# Shaping a Minibinder for a Carboxydothermus Redox Protein

The target, a redox protein from Carboxydothermus: MAVEKLQNNVEKVAQKAVYNFVEDSYNCAEGIVAAFSEEMGLAAKTYTALAMPFGGGIGSLGHMCGAISGGLMMLGLKGAQKGLKKPEIRELAQKLYKGFEEKFGAVNCHTLTRHDCNDASSAPYDIKNCAPYIQYVVYKVNELLGD

The starting minibinder, 69 residues long: QSSASKQPKAWRKLLKRMQRIGKKLEKKAKGMSDAEAKAFFMREMAKHEPEVRMHLFAVLLQFLKKRNQ

Predicted starting complex, target first:
Amino acid sequence: MAVEKLQNNVEKVAQKAVYNFVEDSYNCAEGIVAAFSEEMGLAAKTYTALAMPFGGGIGSLGHMCGAISGGLMMLGLKGAQKGLKKPEIRELAQKLYKGFEEKFGAVNCHTLTRHDCNDASSAPYDIKNCAPYIQYVVYKVNELLGD
Amino acid sequence: QSSASKQPKAWRKLLKRMQRIGKKLEKKAKGMSDAEAKAFFMREMAKHEPEVRMHLFAVLLQFLKKRNQ
Repeated sequence: MAVEKLQNNVEKVAQKAVYNFVEDSYNCAEGIVAAFSEEMGLAAKTYTALAMPFGGGIGSLGHMCGAISGGLMMLGLKGAQKGLKKPEIRELAQKLYKGFEEKFGAVNCHTLTRHDCNDASSAPYDIKNCAPYIQYVVYKVNELLGD
Repeated sequence: QSSASKQPKAWRKLLKRMQRIGKKLEKKAKGMSDAEAKAFFMREMAKHEPEVRMHLFAVLLQFLKKRNQ
């Protein structure tokens, strides 16, 4: 029971990030940052505020996926708390970005969703389809930090 | 060039499969209570790889949210 609870910790964080995104009106970046902040015992409001601009691929422009943005913020915060230096954190950021791009073939929100909220002719947005992207980022952040 | 054509074929196939599974589970859960639907989805999620599980979790959340609106 305790071992299963520890092995499921990263999935619990990912589920919380997805819950934040689907249920609580957080964007992808906010959802991830809030979930990690809660796990770390930090004041989530402060850190989610930093993440606000990154939803919808940076202010809904459809650029870099907000999940990647939230993950990068948490690499910086958690990495620095673990004593990692800037070159090390920069390398982890590259691995997160490149790993995401390799797995999914794109990093831009409008590409991943086939949706552009500024173009009514684009494909309908289905929020559920972004859950695996959020999960990947949460798992990858934990992997890269040795958690 | 087309952004859809850049995504790996294996990922596009998995995405279509998880969407199909999600729709199937929503149909089966229509008559269930919230507690029954949660238990049902948790059981079905355990059968699948991580990406599918997280998609189905999002399906469950949205399914329950729509019912309570």

The site is mostly helical. The binder's first helix lies against target Phe104, Pro132 and Tyr133, while its third covers target Val18, Tyr19 and Val22 and runs alongside target Lys128. All structures and effects on binding described here are computed predictions, not laboratory measurements.

Every substitution is in the binder, and each mutant is built on and compared with the reference, the best design up to that point.

## Gln7 to Leu, Leu15 to Ile, Leu61 to Ala

Q: What follows from trimming a third-helix leucine while changing two first-helix residues?

A: Predicted affinity holds about level, and the starting design remains the reference. Leu7 gives up a hydrogen bond to the backbone of target Phe104 and meets target Thr111 and Leu112 instead. Ile15 only grazes the surface. Ala61 keeps target Tyr19 but loses Val18, Val22 and Glu23, while binder Gln62 picks up that valine. Gains and losses may cancel.

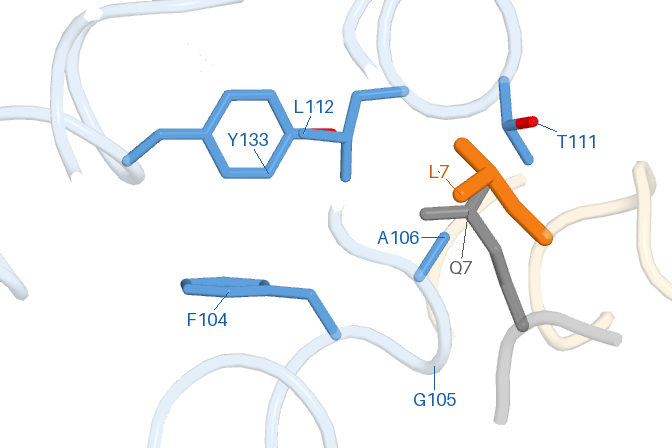
Gln7 to Leu near target Phe104, Thr111 and Leu112, with the old side chain gray, the new one orange and target residues blue. The close-ups each come from a single predicted structure, whose polar contacts are dashed; only those that persist from model to model count as bonds in the text.

## Glu51 to Arg, Phe57 to Lys, Val59 to Leu

Q: How does the third helix fare with more positive charge?

A: Predicted affinity falls sharply, and the binder cannot be placed reliably. In the reference, Glu51 forms a salt bridge with target Lys103, Phe57 covers target Gln15 and Val18, and Val59 meets target Lys128. Reversing one charge and putting another against a nonpolar patch are both plausible causes.

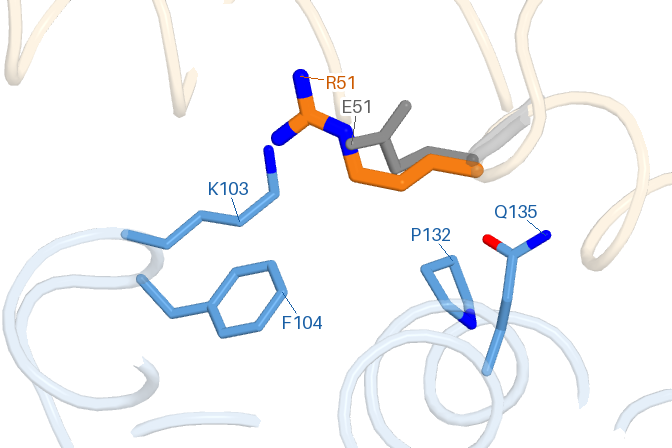
Glu51 to Arg, laid onto the reference pose, near target Lys103 and Pro132.

## Pro8 to Thr, Lys38 to Glu, Gln62 to Glu

Q: What do a threonine and two glutamates do?

A: The calculation favors this mutant, which becomes the reference. Gln62 donated or accepted a hydrogen bond at target Lys128; Glu62 makes a salt bridge there, which may outweigh the nearby negative charge of target Asp126. Position 8 moves from target Lys103 and Phe104 to Gly105, and binder Gln7 loses its hydrogen bond. Position 38, in the second helix, stays off the interface. No substitution can be credited alone.

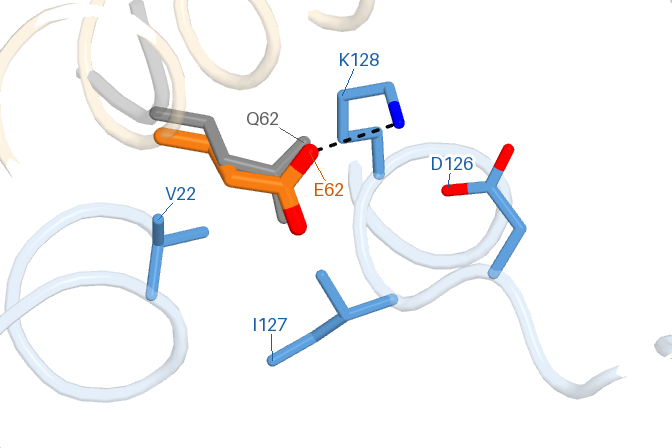
Gln62 to Glu beside target Asp126 and Lys128.

## Ser3 to Glu, His55 to Tyr, Glu62 to Met

Q: What if more nonpolar surface surrounds target Lys128?

A: Predicted affinity is essentially unchanged, so the reference stands. Tyr55 loses the histidine's hydrogen bond to the backbone of target Lys128 but reaches target Pro132. Met62 trades the salt bridge for contact with target Val22, Ile127 and Lys128, and Glu3 has no lasting partner. Nonpolar contact may be making up for the lost polar bonds.

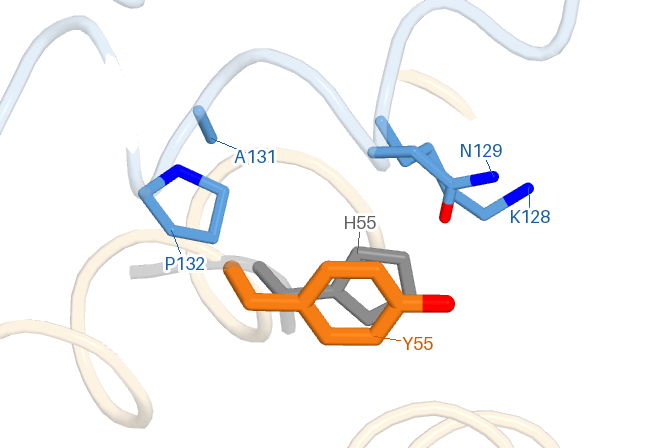
His55 to Tyr beside target Lys128, Asn129 and Pro132.

## Ser3 to Ile, Pro50 to Tyr, Phe57 to Tyr

Q: How are two tyrosines in the third helix received?

A: They are strongly disfavored by the calculation in this combination, and no dependable complex emerges. In the reference, the backbone of Pro50 hydrogen-bonds to target Gln135, Phe57 rests against target Val3, Gln15 and Val18, and Ser3 is free. A bulky ring at 50 or a poorly accommodated hydroxyl at 57 could disturb the fit.

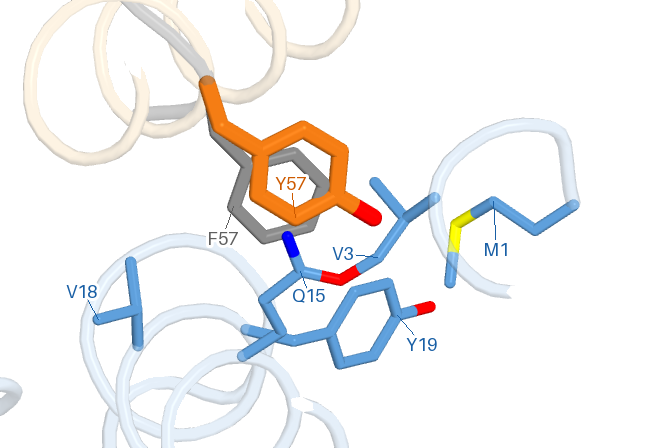
Phe57 to Tyr, overlaid on the reference pose, near target Val3, Gln15 and Val18.

## Trp11 to Phe, Met18 to Val

Q: What happens when two nonpolar side chains in the first helix shrink?

A: Modelled affinity drops steeply, leaving the binder's position uncertain. Trp11 spans target Phe104, Pro132 and Tyr133 in the reference, and Met18 leans on the same proline. The smaller replacements probably leave this patch of rings poorly covered, though their effects cannot be separated.

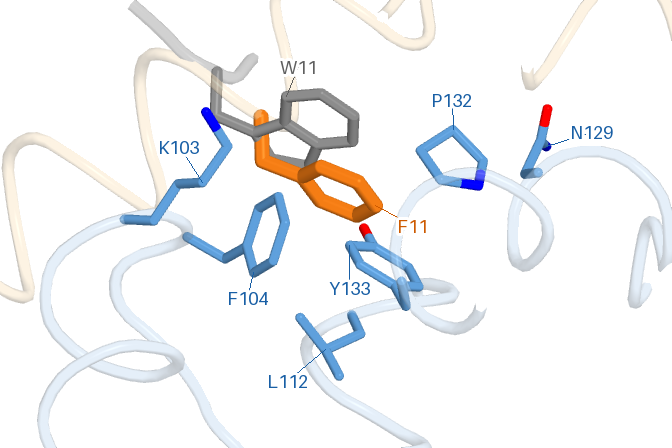
Trp11 to Phe, set on the reference pose, among target Phe104, Pro132 and Tyr133.

## Met42 to Glu, His55 to Tyr

Q: How does Tyr55 fare with Glu62 retained and a new acid in the second helix?

A: Predicted affinity rises, and both substitutions pass into the reference. Tyr55 again trades a hydrogen bond for contact with target Pro132, staying against Lys128 but leaving Asn129. Glu42 drops the methionine's contact with target Ala2. Binder Arg53 gains a salt bridge to target Glu11, and binder Pro50 swaps its hydrogen bond for packing against target Gln135 and Tyr139. Similar shifts accompanied Tyr55 earlier without a gain, so they do not fully explain this one.

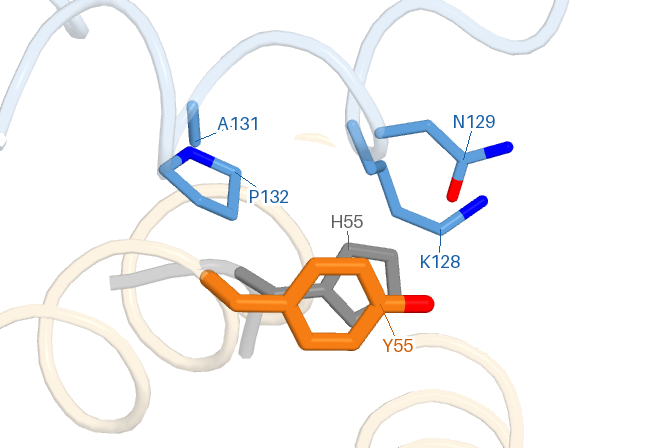
His55 to Tyr with target Lys128, Ala131 and Pro132.

## Arg53 to Thr, Leu61 to Met

Q: What comes of a shorter residue at 53 and a more flexible one at 61?

A: Predicted affinity falls, and the mutant is set aside. Thr53 loses the salt bridge to target Glu11, while Met61 keeps target Tyr19 and Glu23 but loses Val22. Binder Tyr55 also slips off target Pro132. The contacts do not establish which change matters.

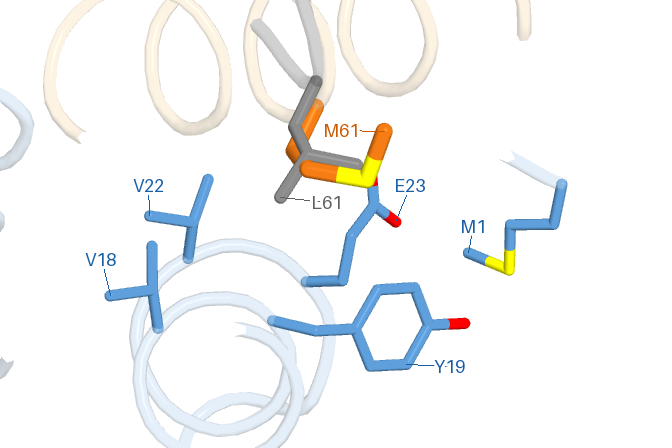
Leu61 to Met near target Tyr19, Val22 and Glu23.

## Met45 to Phe, Tyr55 to Lys

Q: Suppose the second helix gains a ring and the third exchanges one for lysine?

A: The calculation heavily disfavors the pair and settles on no trustworthy arrangement. In the reference, Met45 merely brushes target Gln15, whereas Tyr55 lies against target Lys128 and Pro132. Lys55 would put like charges side by side, a likely cost, although Phe45 may contribute.

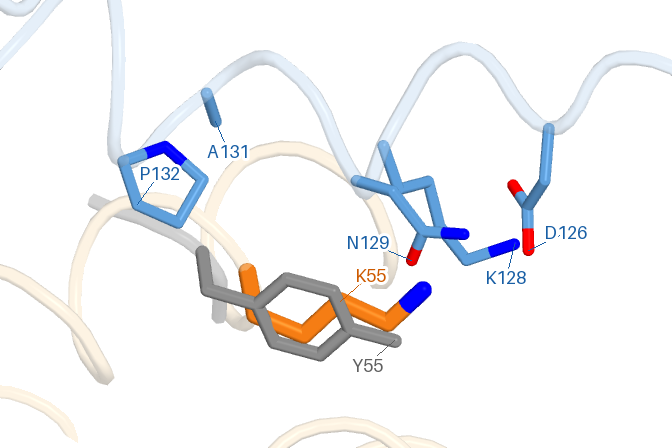
Tyr55 to Lys, superimposed on the reference pose, beside target Lys128 and Pro132.

## Arg53 to Tyr, Ala58 to Lys

Q: What is the effect of a ring at 53 and a long side chain at 58?

A: Expected affinity falls a long way, with no reliable placement. Tyr53 cannot form the salt bridge to target Glu11. Little Ala58 sits directly against target Lys128, so a lysine there may bring both crowding and repulsion.

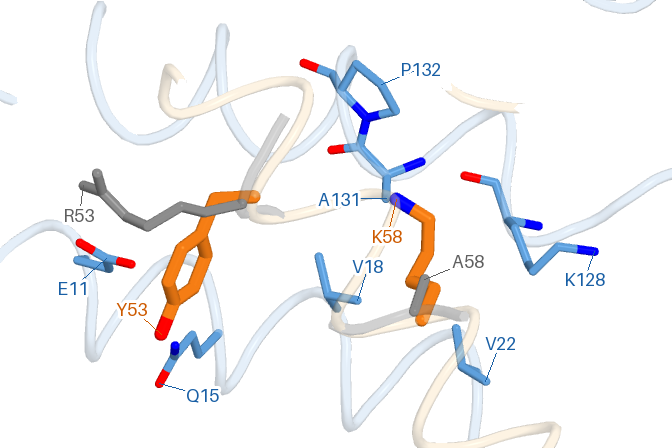
Ala58 to Lys and Arg53 to Tyr, laid onto the reference pose, with target Glu11, Val18 and Lys128.

## Met54 to Trp, Glu62 to Arg

Q: How does the interface respond to more bulk at 54 and a reversed charge at 62?

A: Predicted affinity falls greatly, and the binder shifts. Trp54 meets the same target residues as methionine: Glu11, Ala14, Gln15, Val18 and Gln135. Arg62 hydrogen-bonds with target Val22 and Glu23 but brings positive charge close to target Lys128, and binder Arg53 loses its salt bridge. Repulsion or bulk apparently outweighs the new hydrogen bonds.

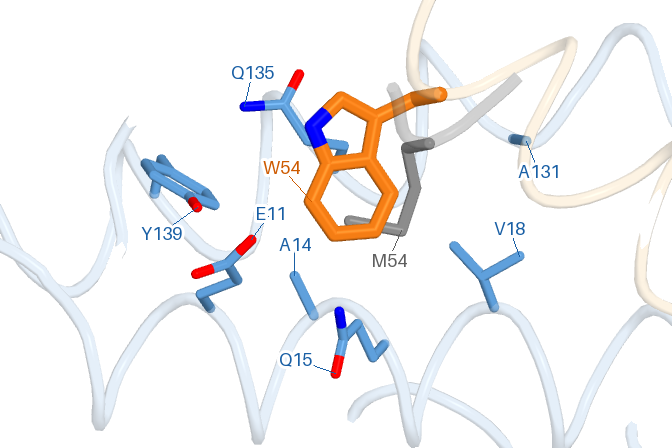
Met54 to Trp among target Ala14, Gln15, Val18 and Gln135.

## Thr8 to Pro, Tyr55 to His, Glu62 to Gln

Q: What if three positions return to their starting residues?

A: The reversal is disfavored by the calculation and is not kept. Pro8 lies closer against target Phe104 and Gly105, and binder Gln7, Pro50 and His55 recover their hydrogen bonds. However, Gln62 lacks the salt bridge to target Lys128, and His55 misses target Pro132. Since binder Glu38 and Glu42 remain, the three replaced residues matter as a group.

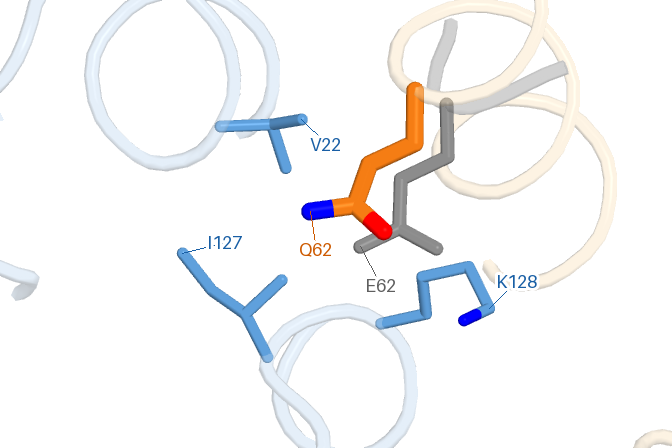
Glu62 to Gln beside target Ile127 and Lys128.

## Arg20 to Lys, Met54 to Ile, Glu62 to Met

Q: Where does a branched residue at 54 lead, alongside an uncharged 62?

A: Computed affinity hardly moves, and the reference is retained. Ile54 leaves target Glu11 and Ala14 for Ala131 and Pro132, keeping Gln15, Val18 and Gln135. Met62 again meets target Val22, Ile127 and Lys128, perhaps offsetting the lost salt bridge. Position 20, in the first helix, remains away from the target.

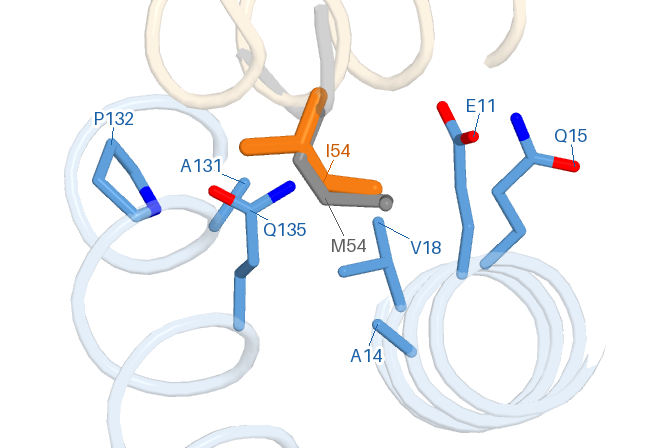
Met54 to Ile among target Val18, Ala131, Pro132 and Gln135.

## Glu51 to Thr, Met54 to Val, Tyr55 to Leu

Q: What do three smaller side chains do to the third helix?

A: There is a large fall in predicted affinity, and no clear binding mode. Thr51 removes the charge that pairs with target Lys103. Val54 and Leu55 have less reach than the residues that meet target Val18 and Pro132, respectively, and may leave the middle of the interface underfilled.

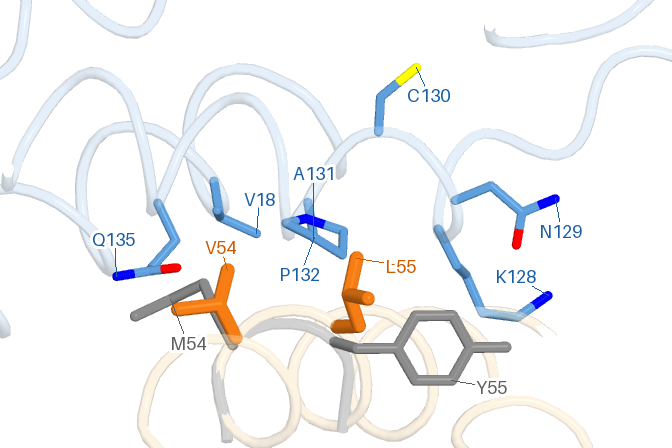
Met54 to Val and Tyr55 to Leu, placed on the reference pose, near target Val18, Lys128 and Pro132.

## Ala4 to Glu, Arg12 to Gln, Val59 to Ile

Q: What results from a less positive first helix and a slightly larger residue at 59?

A: Predicted affinity falls, so none is adopted. Gln12 removes a like charge near target Arg114, which it only skims. Position 4 moves its faint contact from target Gly105 to His110 and Thr111, and Ile59 meets target Lys128 just as valine does. These contacts do not explain the decline.

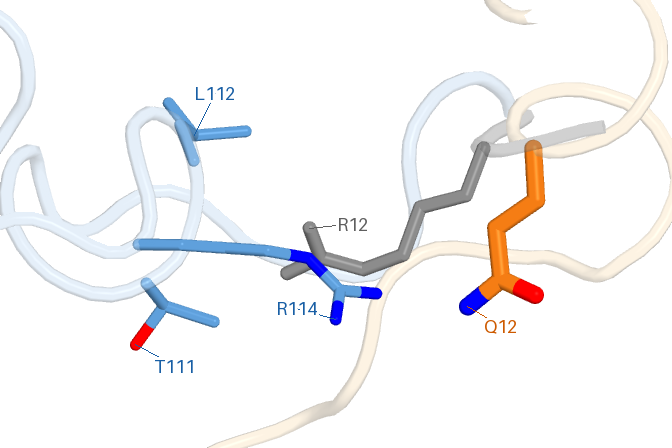
Arg12 to Gln near target Thr111, Leu112 and Arg114.

## Arg53 to Tyr, Tyr55 to Arg

Q: What happens if arginine and tyrosine change places?

A: The swap is strongly disfavored by the calculation, and the complex is left unresolved. Composition is unchanged, but the positive charge moves from beside target Glu11, which attracts it, to beside target Lys128, which presumably repels it. Tyr53 may carry its own cost.

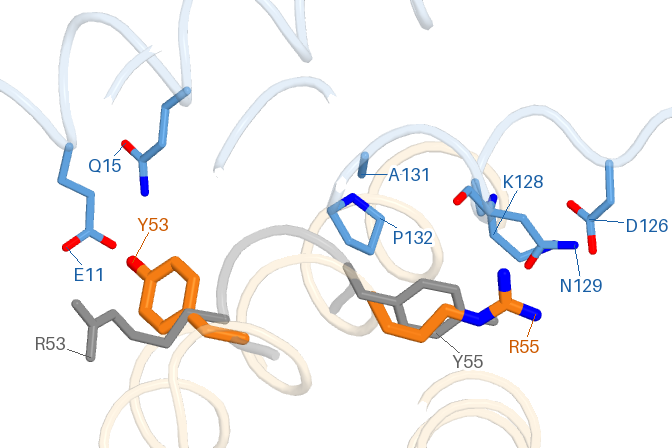
Tyr55 to Arg and Arg53 to Tyr, overlaid on the reference pose, with target Glu11, Lys128 and Pro132.

## Arg12 to Trp, Pro50 to Leu, Tyr55 to Lys

Q: How does Lys55 behave with two new nonpolar residues?

A: Modelled affinity plunges, and the binder finds no convincing position. Trp12 would remove the like charge near target Arg114, while Leu50 replaces a proline resting on target Gln135 and Tyr139. Every mutant with a positive residue at 55 has fared badly, suggesting repulsion from target Lys128, though none isolates it.

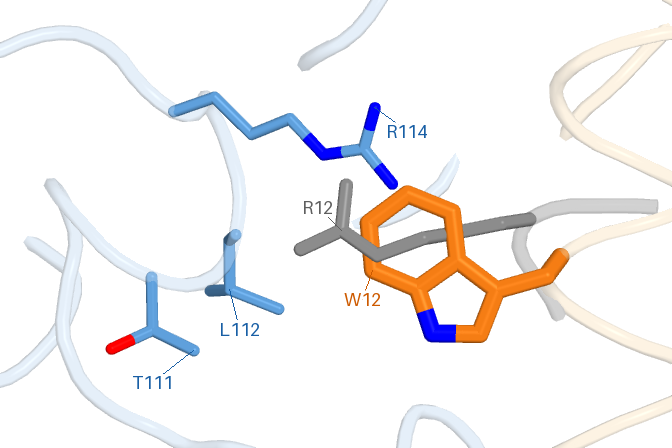
Arg12 to Trp, set on the reference pose, near target Thr111 and Arg114.

## Met18 to Trp, Arg53 to Ser, Leu61 to Ile

Q: What about a larger residue at 18, a smaller one at 53 and different branching at 61?

A: Predicted affinity rises, making this the reference. Trp18 takes over the contact with target Pro132, where a broad aromatic face may suit the proline ring. Ile61 keeps target Tyr19, Val22 and Glu23, and binder Gln7 gains a hydrogen bond to the backbone of target Lys103. Binder Pro50 and Tyr55 lose some packing, and Ser53 gives up the salt bridge to target Glu11, which thus appears dispensable here. The credit belongs to the combination.

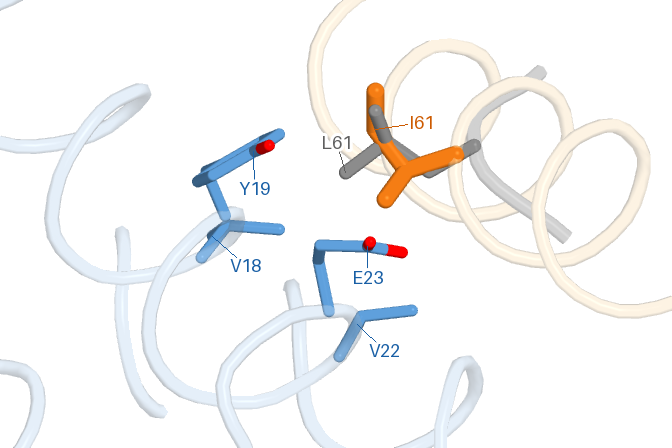
Leu61 to Ile beside target Tyr19, Val22 and Glu23.

## The resulting design

That last mutant is the best overall, confidently modelled and far above the start in predicted affinity. It carries Pro8 to Thr, Met18 to Trp, Lys38 to Glu, Met42 to Glu, Arg53 to Ser, His55 to Tyr, Leu61 to Ile and Gln62 to Glu.

Its sequence: QSSASKQTKAWRKLLKRWQRIGKKLEKKAKGMSDAEAEAFFEREMAKHEPEVSMYLFAVLIEFLKKRNQ

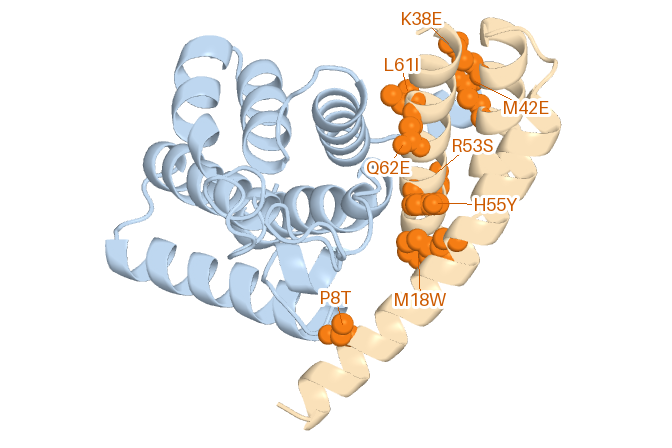
The whole final complex, with the target pale blue, the binder pale orange and side chains that differ from the start as orange spheres.

## What this target wants

On the binder's first helix, the predictions favor large nonpolar residues at 11 and 18, covering target Phe104, Pro132 and Tyr133. Polar Gln7 and Thr8 bond to the neighboring target backbone.

On the third helix, they favor methionine or isoleucine at 54, phenylalanine at 57 and a branched nonpolar residue at 61, along the target helix bearing Val18 and Val22. Glu51 pairs with target Lys103. Around target Lys128, the preferred set is tyrosine at 55, small residues at 58 and 59, and glutamate at 62, with methionine tolerated there.

The predictions disfavor mutants with positive charge at binder positions 51, 55, 57, 58 or 62, most of which face target lysines. They also disfavor those that shrink 11 and 18 together, replace Pro50, or put tyrosine at 53 or tryptophan at 54. Because substitutions always come in groups, each preference is an inference.